# An antibody Fv against a Capnocytophaga DUF721 protein

The starting design was an antibody Fv, a pair of heavy-chain and light-chain variable domains, with no reliably predicted position on its target, a DUF721 domain-containing protein from Capnocytophaga. Structures and outcomes alike were computed rather than measured, with each effect judged by comparing predicted interfaces.

Target sequence: MSRYNDEISLKEIISELFSQYNLNYGIDKIRTREAWVEIAGTGIVKYTDNVRLQGEKLFITLNNAALKENLSFRKSELAQLINDYLQKEVVKEIIFL

Starting design: VH: QVQLQESGPGLVKPSETLSLTCTVSGFSVSSDPLHWVRQAPGKGLEWLGVIWMDGATDYNTPFTSRLTISVDTSKNQFSLKLSSVTAADTAVYYCARDFFMAILHWGQGTLVTVSS VL: EIVLTQSPDFQSVTPKEKVTITCRASQSVRLNLHWYQQKPDQSPKLLIKHARYLESGIPSRFSGSGSGTDFTLTINSLEAEDAATYYCQQSYKLPLTFGQGTKLEIK

Folding the sequences together gives this model.
């Protein structure tokens, strides 16, 4: 699997995250996971255990403490980047677990 | 504040190994993908390779046999070694930090000249 | 390898005018296209990431647009300090590649 995005790897990455979410998630929940994968790239997604949209909060579970600390300083930029990908104001706050 | 600084010899003889170190502050070398990029005088930017948080590397095709990127977490540094250099390897070398696949923070660059 | 072709290679522009620089990719890179500014004897500086998201601290006169293969960097009211070389870069597939650069000068 490529460490950067490609057509096949995006579908495969979404499938790997699928076991953490059921098929009945809303369109915004699915599209927000896709945004994370597209924007973060496979190299960072490798350290992502879970992505869950609950209301306007996006919960991202990371299994690398240094990465978690680093991304926490840029939460607002990440939320804007995700919302730009979505072309919709879906995420108001990101919480790294 | 985030800083990256390249260091190493400015002059390297042909056929020898170019060796550079990037010292970082404001973040851990293990927290982000880290890149080397170079720019020959008067030319454009050329990506050399990346080292990932797990220590894996990917190199640009022309360099796969000559390039080694490595990390020293105890010193918060990562390095570049380019073997068998020629005059075509004369360039400004930049170390850089990735953020979501964009190259966010760049070092100041260090000129390496390959000459007898 | 994905080739990025910028246009124009060089442009001499009057202050306060609108400037448009294009970048064409040899295959789709979706939104994974970024723009950098490089002034003489300086490191590149990230301006626009993911085609259209302005990096923190960059003036709002800079904007980006496009997706897939065709991308545009726009400077809506050129200032003297914007004289520089501009590069696009794709991060969709390795190897990462840059456009050849567009040099802007002030008339």
């Amino acid at each position: 699997m490529s460490r950067y995005n490609d057509e096949i790897s995006l579908k495969e990455i979404i499938s790997e995250l699928f076991s953490q979410y059921n098929l009945n998630y809303g369109i915004d929940k699915i599209r927000t996971r896709e945004a994370w994968v597209e924007i973060a790239g496979t190299g960072i997604v490798k350290y992502t255990d879970n992505v869950r949209l609950q209301g306007e909060k996006l919960f991202i579970t990371l299994n690398n403490a240094a990465l978690k600390e680093n991304l926490s300083f840029r939460k607002s930029e990440l939320a804007q980047l995700i919302n730009d990908y979505l072309q919709k104001e879906v995420v108001k706050e990101i919480i790294f677990l | 504040q985030v800083q990256l600084q390249e260091s190493g010899p400015g002059l390297v003889k042909p056929s020898e190994t170019l060796s550079l170190t990037c010292t970082v502050s404001g973040f851990s070398v293990s927290s982000d993908p880290l890149h080397w990029v170079r720019q020959a005088p008067g030319k454009g930017l050329e990506w050399l390779g990346v080292i990932w948080m797990d220590g894996a590397t990917d190199y640009n095709t022309p360099f796969t046999s000559r390039l080694t990127i490595s990390v020293d977490t105890s010193k918060n540094q990562f390095s570049l070694k380019l073997s068998s250099v020629t005059a075509a390897d004369t360039a400004v070398y930049y170390c850089a930090r990735d953020f979501f696949m964009a190259i966010l923070h760049w070092g100041q660059g260090t000129l390496v000249t390959v000459s007898s | 390898e994905i080739v990025l072709t910028q246009s124009p290679d060089f442009q001499s522009v009057t202050p306060k005018e609108k400037v448009t620089i294009t970048c064409r990719a040899s295959q789709s890179v979706r939104l994974n296209l970024h723009w950098y500014q490089q002034k003489p004897d300086q490191s590149p500086k990230l301006l626009i990431k993911h085609a259209r998201y302005l990096e923190s601290g960059i003036p709002s006169r800079f904007s980006g647009s496009g997706s897939g293969t065709d991308f545009t960097l726009t400077i809506n009211s050129l200032e003297a300090e914007d004289a520089a070389t501009y590069y696009c870069q794709q991060s969709y597939k390795l190897p990462l590649t840059f456009g050849q650069g567009t040099k802007l000068e002030i008339k």

Numbering is sequential along each chain and follows no antibody scheme. Each variant was made from, and compared with, the best design so far, called the template.

## The light-chain loops CDR-L1 and CDR-L3

Variant 1 combined light-chain N32D in CDR-L1 with S91D in CDR-L3, and was predicted to impair binding. Both changes put negative charge where a neutral polar side chain had been. Neither design could be placed reliably on the target, so no contact explained the loss.

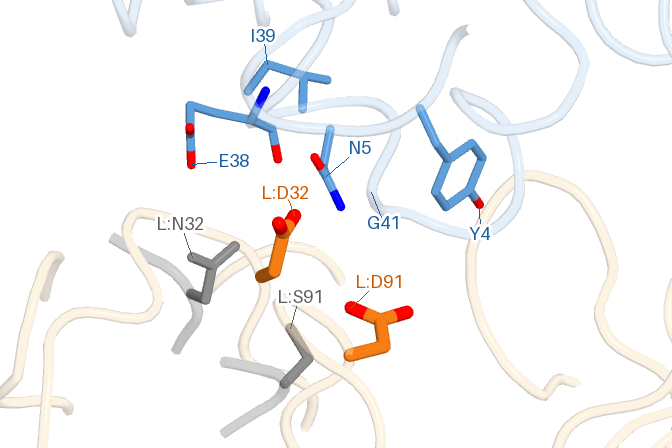
Light-chain N32D and S91D with target Asn5, Glu38 and Ile39, showing old side chains in gray, new ones in orange and target residues in blue. The close-ups each come from a single predicted structure, whose polar contacts are dashed; the text goes by what most predictions agree on, which may be fewer bonds.

With light-chain Y92L, variant 2 was also a poorer predicted binder. An aromatic ring and its hydroxyl in CDR-L3 gave way to a smaller aliphatic side chain, but the placement remained too uncertain to interpret. The starting design stayed the template.

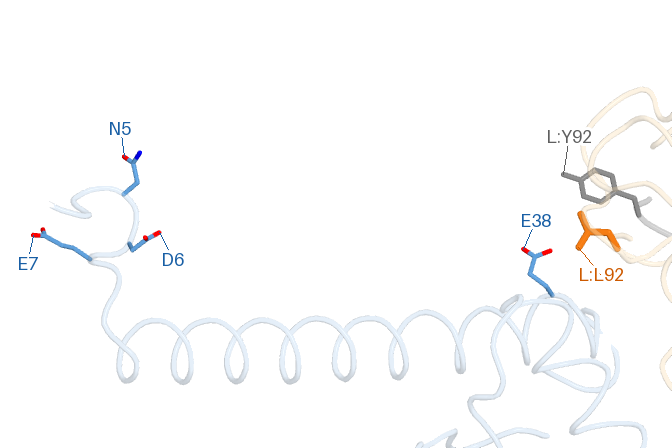
Light-chain Y92L with target Asn5, Asp6, Glu7 and Glu38.

## The heavy-chain loops CDR-H2 and CDR-H3

Variant 3 carried heavy-chain W52Y, F100L and M101S, and predicted affinity rose. The Fv now took up a well-defined position. In CDR-H2, Tyr52 lay against target Gly43, whose lack of a side chain lets a ring approach the helix closely. In CDR-H3, Leu100 nestled among target Ile39, Ala40, Leu71 and Leu78, while Ser101 hydrogen-bonded to the target backbone at Ile39, Ala40 and Gly41.

A leucine on a nonpolar patch, beside a small hydroxyl reading the backbone, made a plausible anchor, although no single change could be credited. All three entered the template.

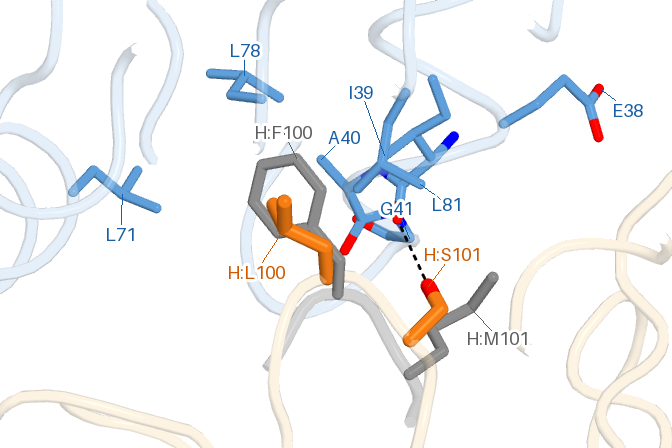
Heavy-chain F100L and M101S with target Ile39, Ala40, Gly41, Leu71 and Leu78.

Heavy-chain Y52F, alone in variant 4, was predicted to diminish binding. Phenylalanine rested on target Gly43 just as tyrosine had, so the contacts did not account for the difference. The missing hydroxyl may have suited a partly exposed site, and tyrosine was retained.

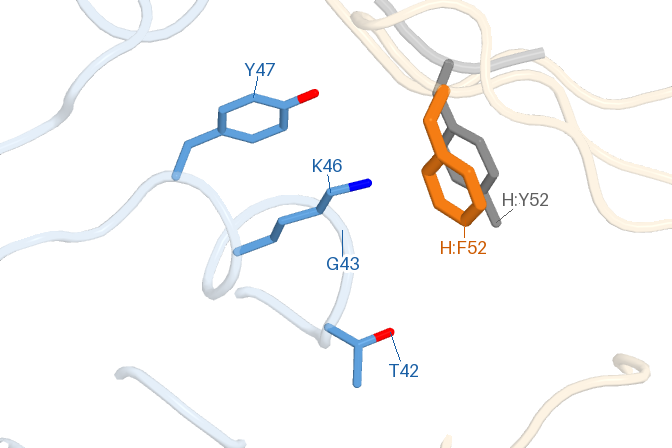
Heavy-chain Y52F with target Thr42, Gly43, Lys46 and Tyr47.

In variant 5, heavy-chain D54N and A56L made predicted affinity fall sharply. Asp54 of CDR-H2 had formed a salt bridge with target Lys46 and had both hydrogen-bonded to and packed against target Tyr47. Its neighbor Ala56 had only grazed that lysine. After the changes, the Fv no longer had a dependable placement. Removing the charge could have undone an important attachment, or the larger leucine could have crowded the helix. Both were discarded.

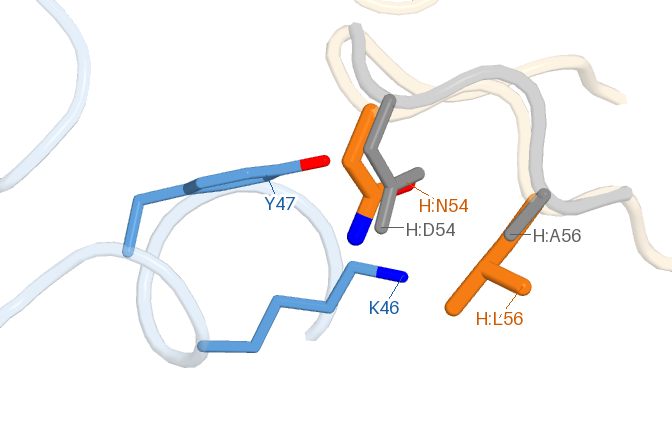
Heavy-chain D54N and A56L, laid onto the earlier design's pose, with target Lys46 and Tyr47.

## Around target Glu38, Asn70 and Arg74

Variant 6, light-chain N32S, was predicted to improve binding and became the template. This CDR-L1 position hydrogen-bonded to target Glu38 both before and after the change. The shorter serine perhaps met the carboxylate with better geometry, though the contact itself revealed no advantage.

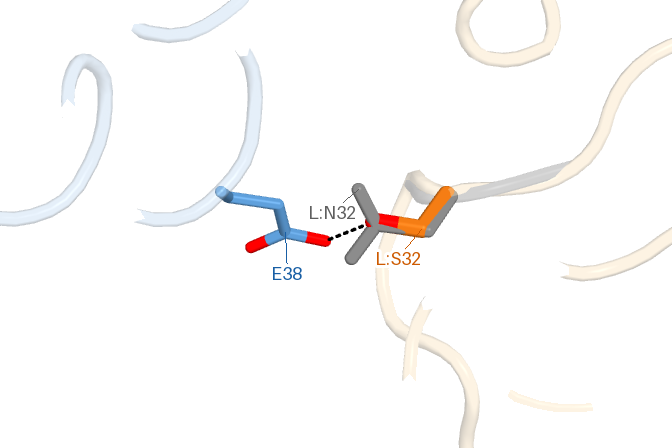
Light-chain N32S with target Glu38.

Pairing heavy-chain L104Q with light-chain K49W made variant 7 a poorer predicted binder. In CDR-H3, Gln104 gained a hydrogen bond to target Arg74, which leucine had scarcely reached. In the light-chain framework, Lys49 had formed a salt bridge with target Glu77 and touched Leu81, despite lying near the positive Arg74. Tryptophan packed against Glu77 and Leu81 but could not pair charges, and light-chain Tyr53 shifted its packing from target Glu77 to Asp84. The lost salt bridge or added bulk may have outweighed the new hydrogen bond.

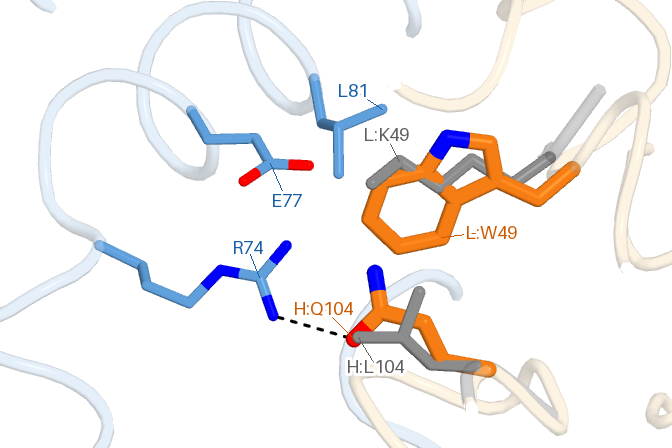
Light-chain K49W and heavy-chain L104Q with target Arg74, Glu77 and Leu81.

Heavy-chain D32Y left predicted affinity essentially unchanged in variant 8. This CDR-H1 position exchanged a hydrogen bond to target Asn70 for packing against it, while heavy-chain Ser31 lost touch with target Ala66. Gains and losses apparently balanced, and the template stayed as it was.

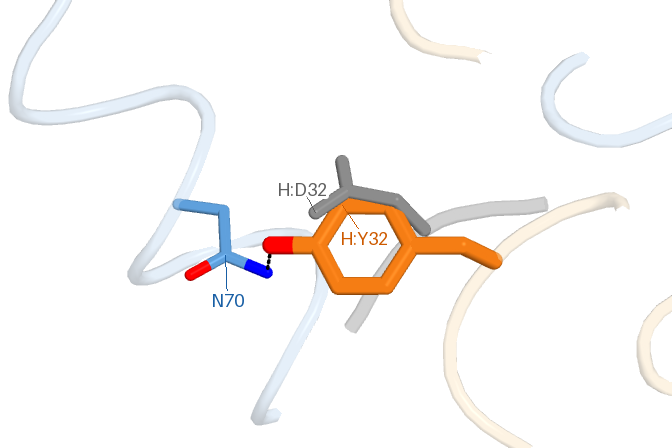
Heavy-chain D32Y with target Asn70.

Variant 9 brought together heavy-chain R97L and F99Q with light-chain Y53F, and was predicted to boost binding. In CDR-H3, Arg97 had hydrogen-bonded to target Asn70 but held a positive charge near target Arg74, whereas Leu97 made no lasting target contact. Heavy-chain Gln99 gave up phenylalanine's packing with target Leu71, stayed against Arg74 and added a hydrogen bond to it. In CDR-L2, Phe53 still lay across target Glu77, Gln80 and Leu81, without tyrosine's hydrogen bond to Gln80.

Relief of charge repulsion was a reasonable explanation, though it was not tested alone. All three changes were carried forward.

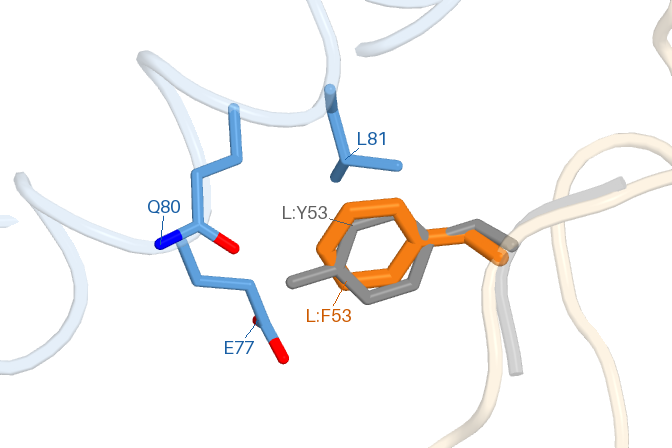
Light-chain Y53F with target Glu77, Gln80 and Leu81.

Variant 10 combined heavy-chain D32Y with the reversion Q99F, and predicted affinity rose again. Heavy-chain Phe99 recovered its packing with target Leu71 and lay along Arg74 without the hydrogen bond. Heavy-chain Tyr32 again replaced a hydrogen bond to target Asn70 with packing, and neighboring Ser31 lost target Ala66.

Because D32Y had been neutral earlier, the restored ring seemed the likelier contributor, and glutamine may have been a passenger in variant 9. The background had changed in between, however, so this remained an inference. Both changes joined the template.

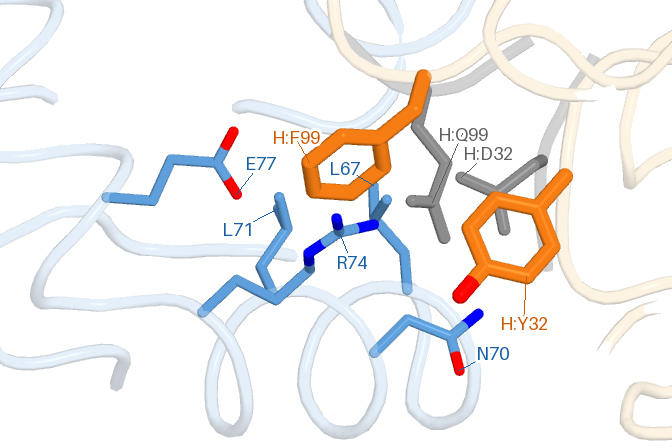
Heavy-chain Q99F and D32Y with target Asn70, Leu71 and Arg74.

## The target's charged side chains

Heavy-chain Y52D and D54Y, together with light-chain R52K, made variant 11 a far poorer predicted binder. Ring and acid had traded places in CDR-H2. Asp52 took over the salt bridge to target Lys46 and engaged Tyr47, but no longer covered Gly43. Heavy-chain Tyr54 contacted target Tyr47 and hydrogen-bonded to Asn63. In CDR-L2, Lys52 kept the salt bridge to target Asp84 but lost arginine's hydrogen bond to that residue's backbone.

These reasonable-looking contacts did not explain so large a loss. Taken with variants 4 and 5, the result suggested that CDR-H2 needed its tyrosine and aspartate where they had been.

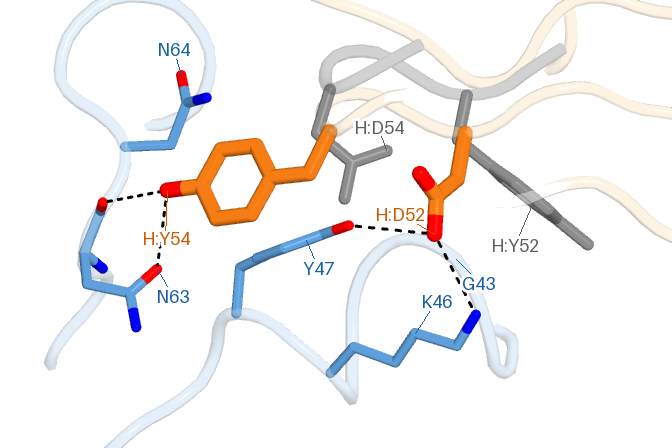
Heavy-chain D54Y and Y52D with target Gly43, Lys46, Tyr47 and Asn63.

Predicted affinity fell in variant 12, which carried heavy-chain F99E and light-chain S32R. Each made a salt bridge, Glu99 with target Arg74 and Arg32 with target Glu38, where serine had offered a hydrogen bond. Yet Glu99 abandoned target Leu71 and approached the negative Glu77, while heavy-chain Tyr52 came away from target Gly43. Exposed charge pairs must compete with water, and these may not have repaid the lost packing.

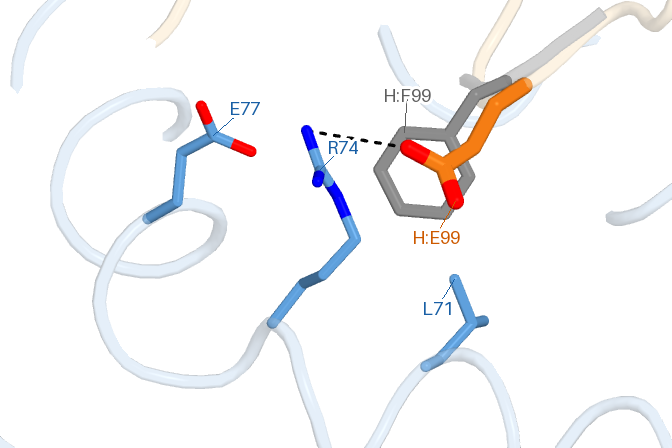
Heavy-chain F99E with target Leu71, Arg74 and Glu77.

Variant 13, with heavy-chain L104E and light-chain L96H, was a better predicted binder. Where leucine had only brushed target Arg74, Glu104 formed a salt bridge, although it too lay near target Glu77. Position 96 in CDR-L3 made no persistent target contact with either side chain. Light-chain Ser32 also gained packing and a backbone hydrogen bond with target Glu38.

Unlike F99E, this route to Arg74 left the phenylalanine in place, which may explain the contrast. An indirect effect of the histidine was also possible, and both changes were kept.

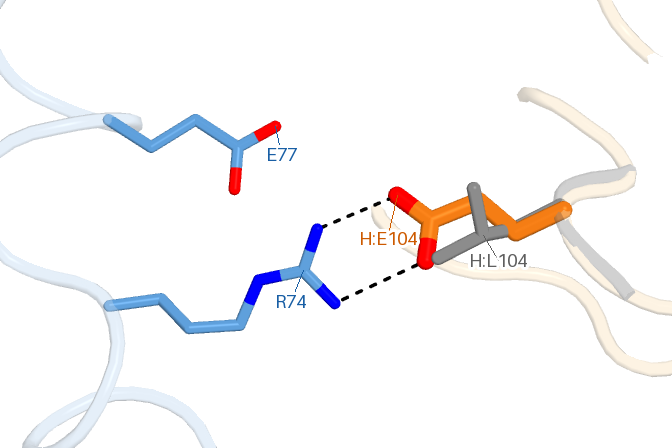
Heavy-chain L104E with target Arg74 and Glu77.

## Along target Glu38 to Tyr47

In variant 14, heavy-chain P33F and M53P plus light-chain R30G were predicted to impair binding. In CDR-H1, Phe33 reached target Gly43, Ile44 and Tyr47, where proline had made no stable contact. In CDR-H2, Pro53 kept methionine's contact with target Tyr47 but lost Leu67, and adjacent heavy-chain Asp54 lost its salt bridge to target Lys46. In CDR-L1, Gly30 surrendered arginine's packing and salt bridge with target Glu38. Proline restricts the backbone and may have distorted CDR-H2, though the changes were not separated.

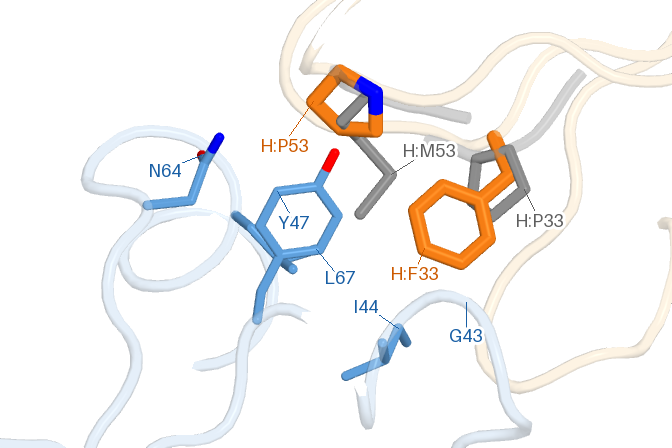
Heavy-chain M53P and P33F with target Gly43, Ile44, Tyr47 and Leu67.

Heavy-chain F99Q, S101M and I103L, all in CDR-H3, were predicted to diminish binding in variant 15. Gln99 again traded target Leu71 for a hydrogen bond to Arg74. Met101 lay against target Ala40 and Gly41 but lacked the hydroxyl that had let serine bond to the backbone of Ile39 and Gly41. Heavy-chain position 103 had no consistent target contact either way. The lost packing and backbone bonds were the likeliest costs.

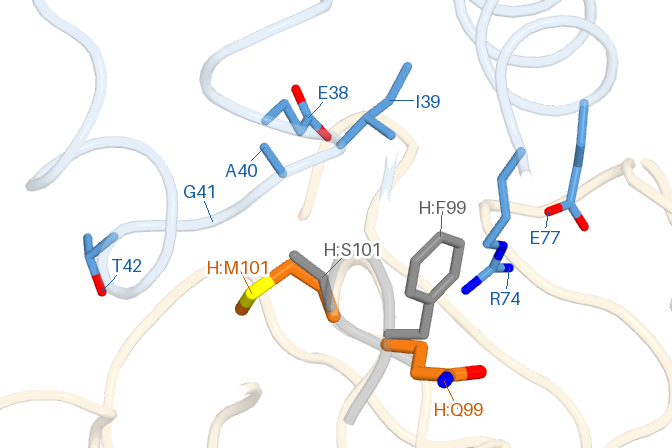
Heavy-chain S101M and F99Q with target Ile39, Ala40, Gly41 and Arg74.

Variant 16 paired light-chain R30G with S91T, and predicted affinity stayed about level. Glycine again gave up the salt bridge to target Glu38, neither residue at light-chain position 91 engaged the target steadily, and heavy-chain Ser101 lost its bond to target Gly41. Unless threonine compensated, the arginine was dispensable, which pointed toward the heavy-chain changes as the trouble in variant 14. The template was retained.

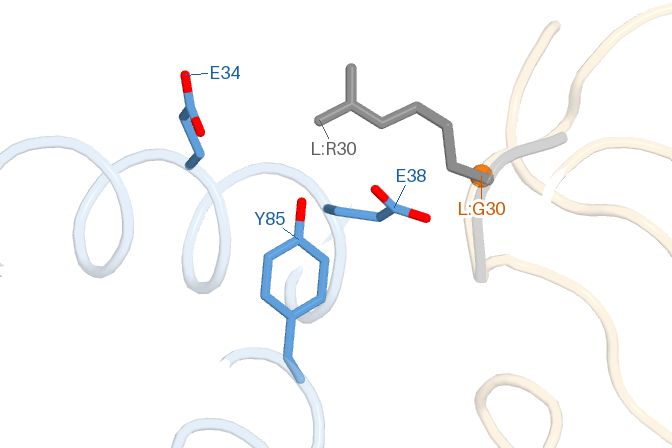
Light-chain R30G with target Glu34, Glu38 and Tyr85.

## The whole interface

Variant 13 was the best design overall, a far better predicted binder than the start, with a confidently modelled interface. It carried heavy-chain D32Y, W52Y, R97L, F100L, M101S and L104E, and light-chain N32S, Y53F and L96H.

Final design: VH: QVQLQESGPGLVKPSETLSLTCTVSGFSVSSYPLHWVRQAPGKGLEWLGVIYMDGATDYNTPFTSRLTISVDTSKNQFSLKLSSVTAADTAVYYCALDFLSAIEHWGQGTLVTVSS VL: EIVLTQSPDFQSVTPKEKVTITCRASQSVRLSLHWYQQKPDQSPKLLIKHARFLESGIPSRFSGSGSGTDFTLTINSLEAEDAATYYCQQSYKLPHTFGQGTKLEIK

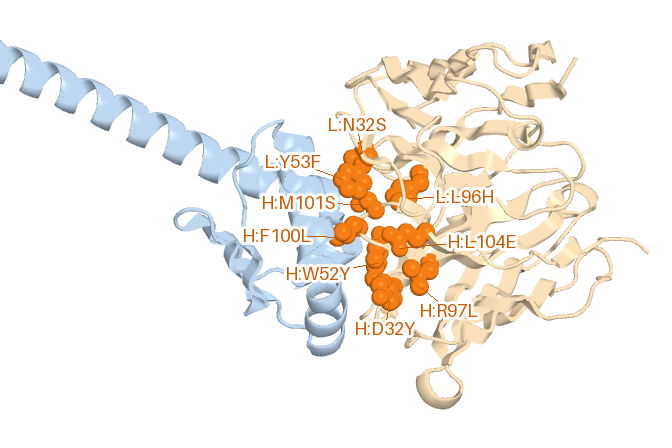
The final complex, with the target pale blue, the binder pale orange and side chains that differ from the start as orange spheres.

The predictions favored a heavy-chain CDR-H3 that combined nonpolar packing with well-placed polar groups: leucine at 100 against target Ile39, Ala40 and Leu71, phenylalanine at 99 against Leu71 and Arg74, and a small hydroxyl at 101 for the target backbone. Near target Arg74, they favored an acid at heavy-chain 104 and no positive charge at 97. Most of these preferences came from grouped changes.

Around that center, the preferred heavy-chain residues were Tyr52 over target Gly43, Met53 against Tyr47 and Leu67, and Asp54 beside Lys46. The light chain offered Ser32 to target Glu38, Lys49 to Glu77 and Arg52 to Asp84, with the rings of His50 and Phe53 against target Leu81.

The predictions argued against neutralizing or moving the CDR-H2 acid, placing proline beside it, enlarging heavy-chain Ser101, and giving up nonpolar packing to gain a salt bridge.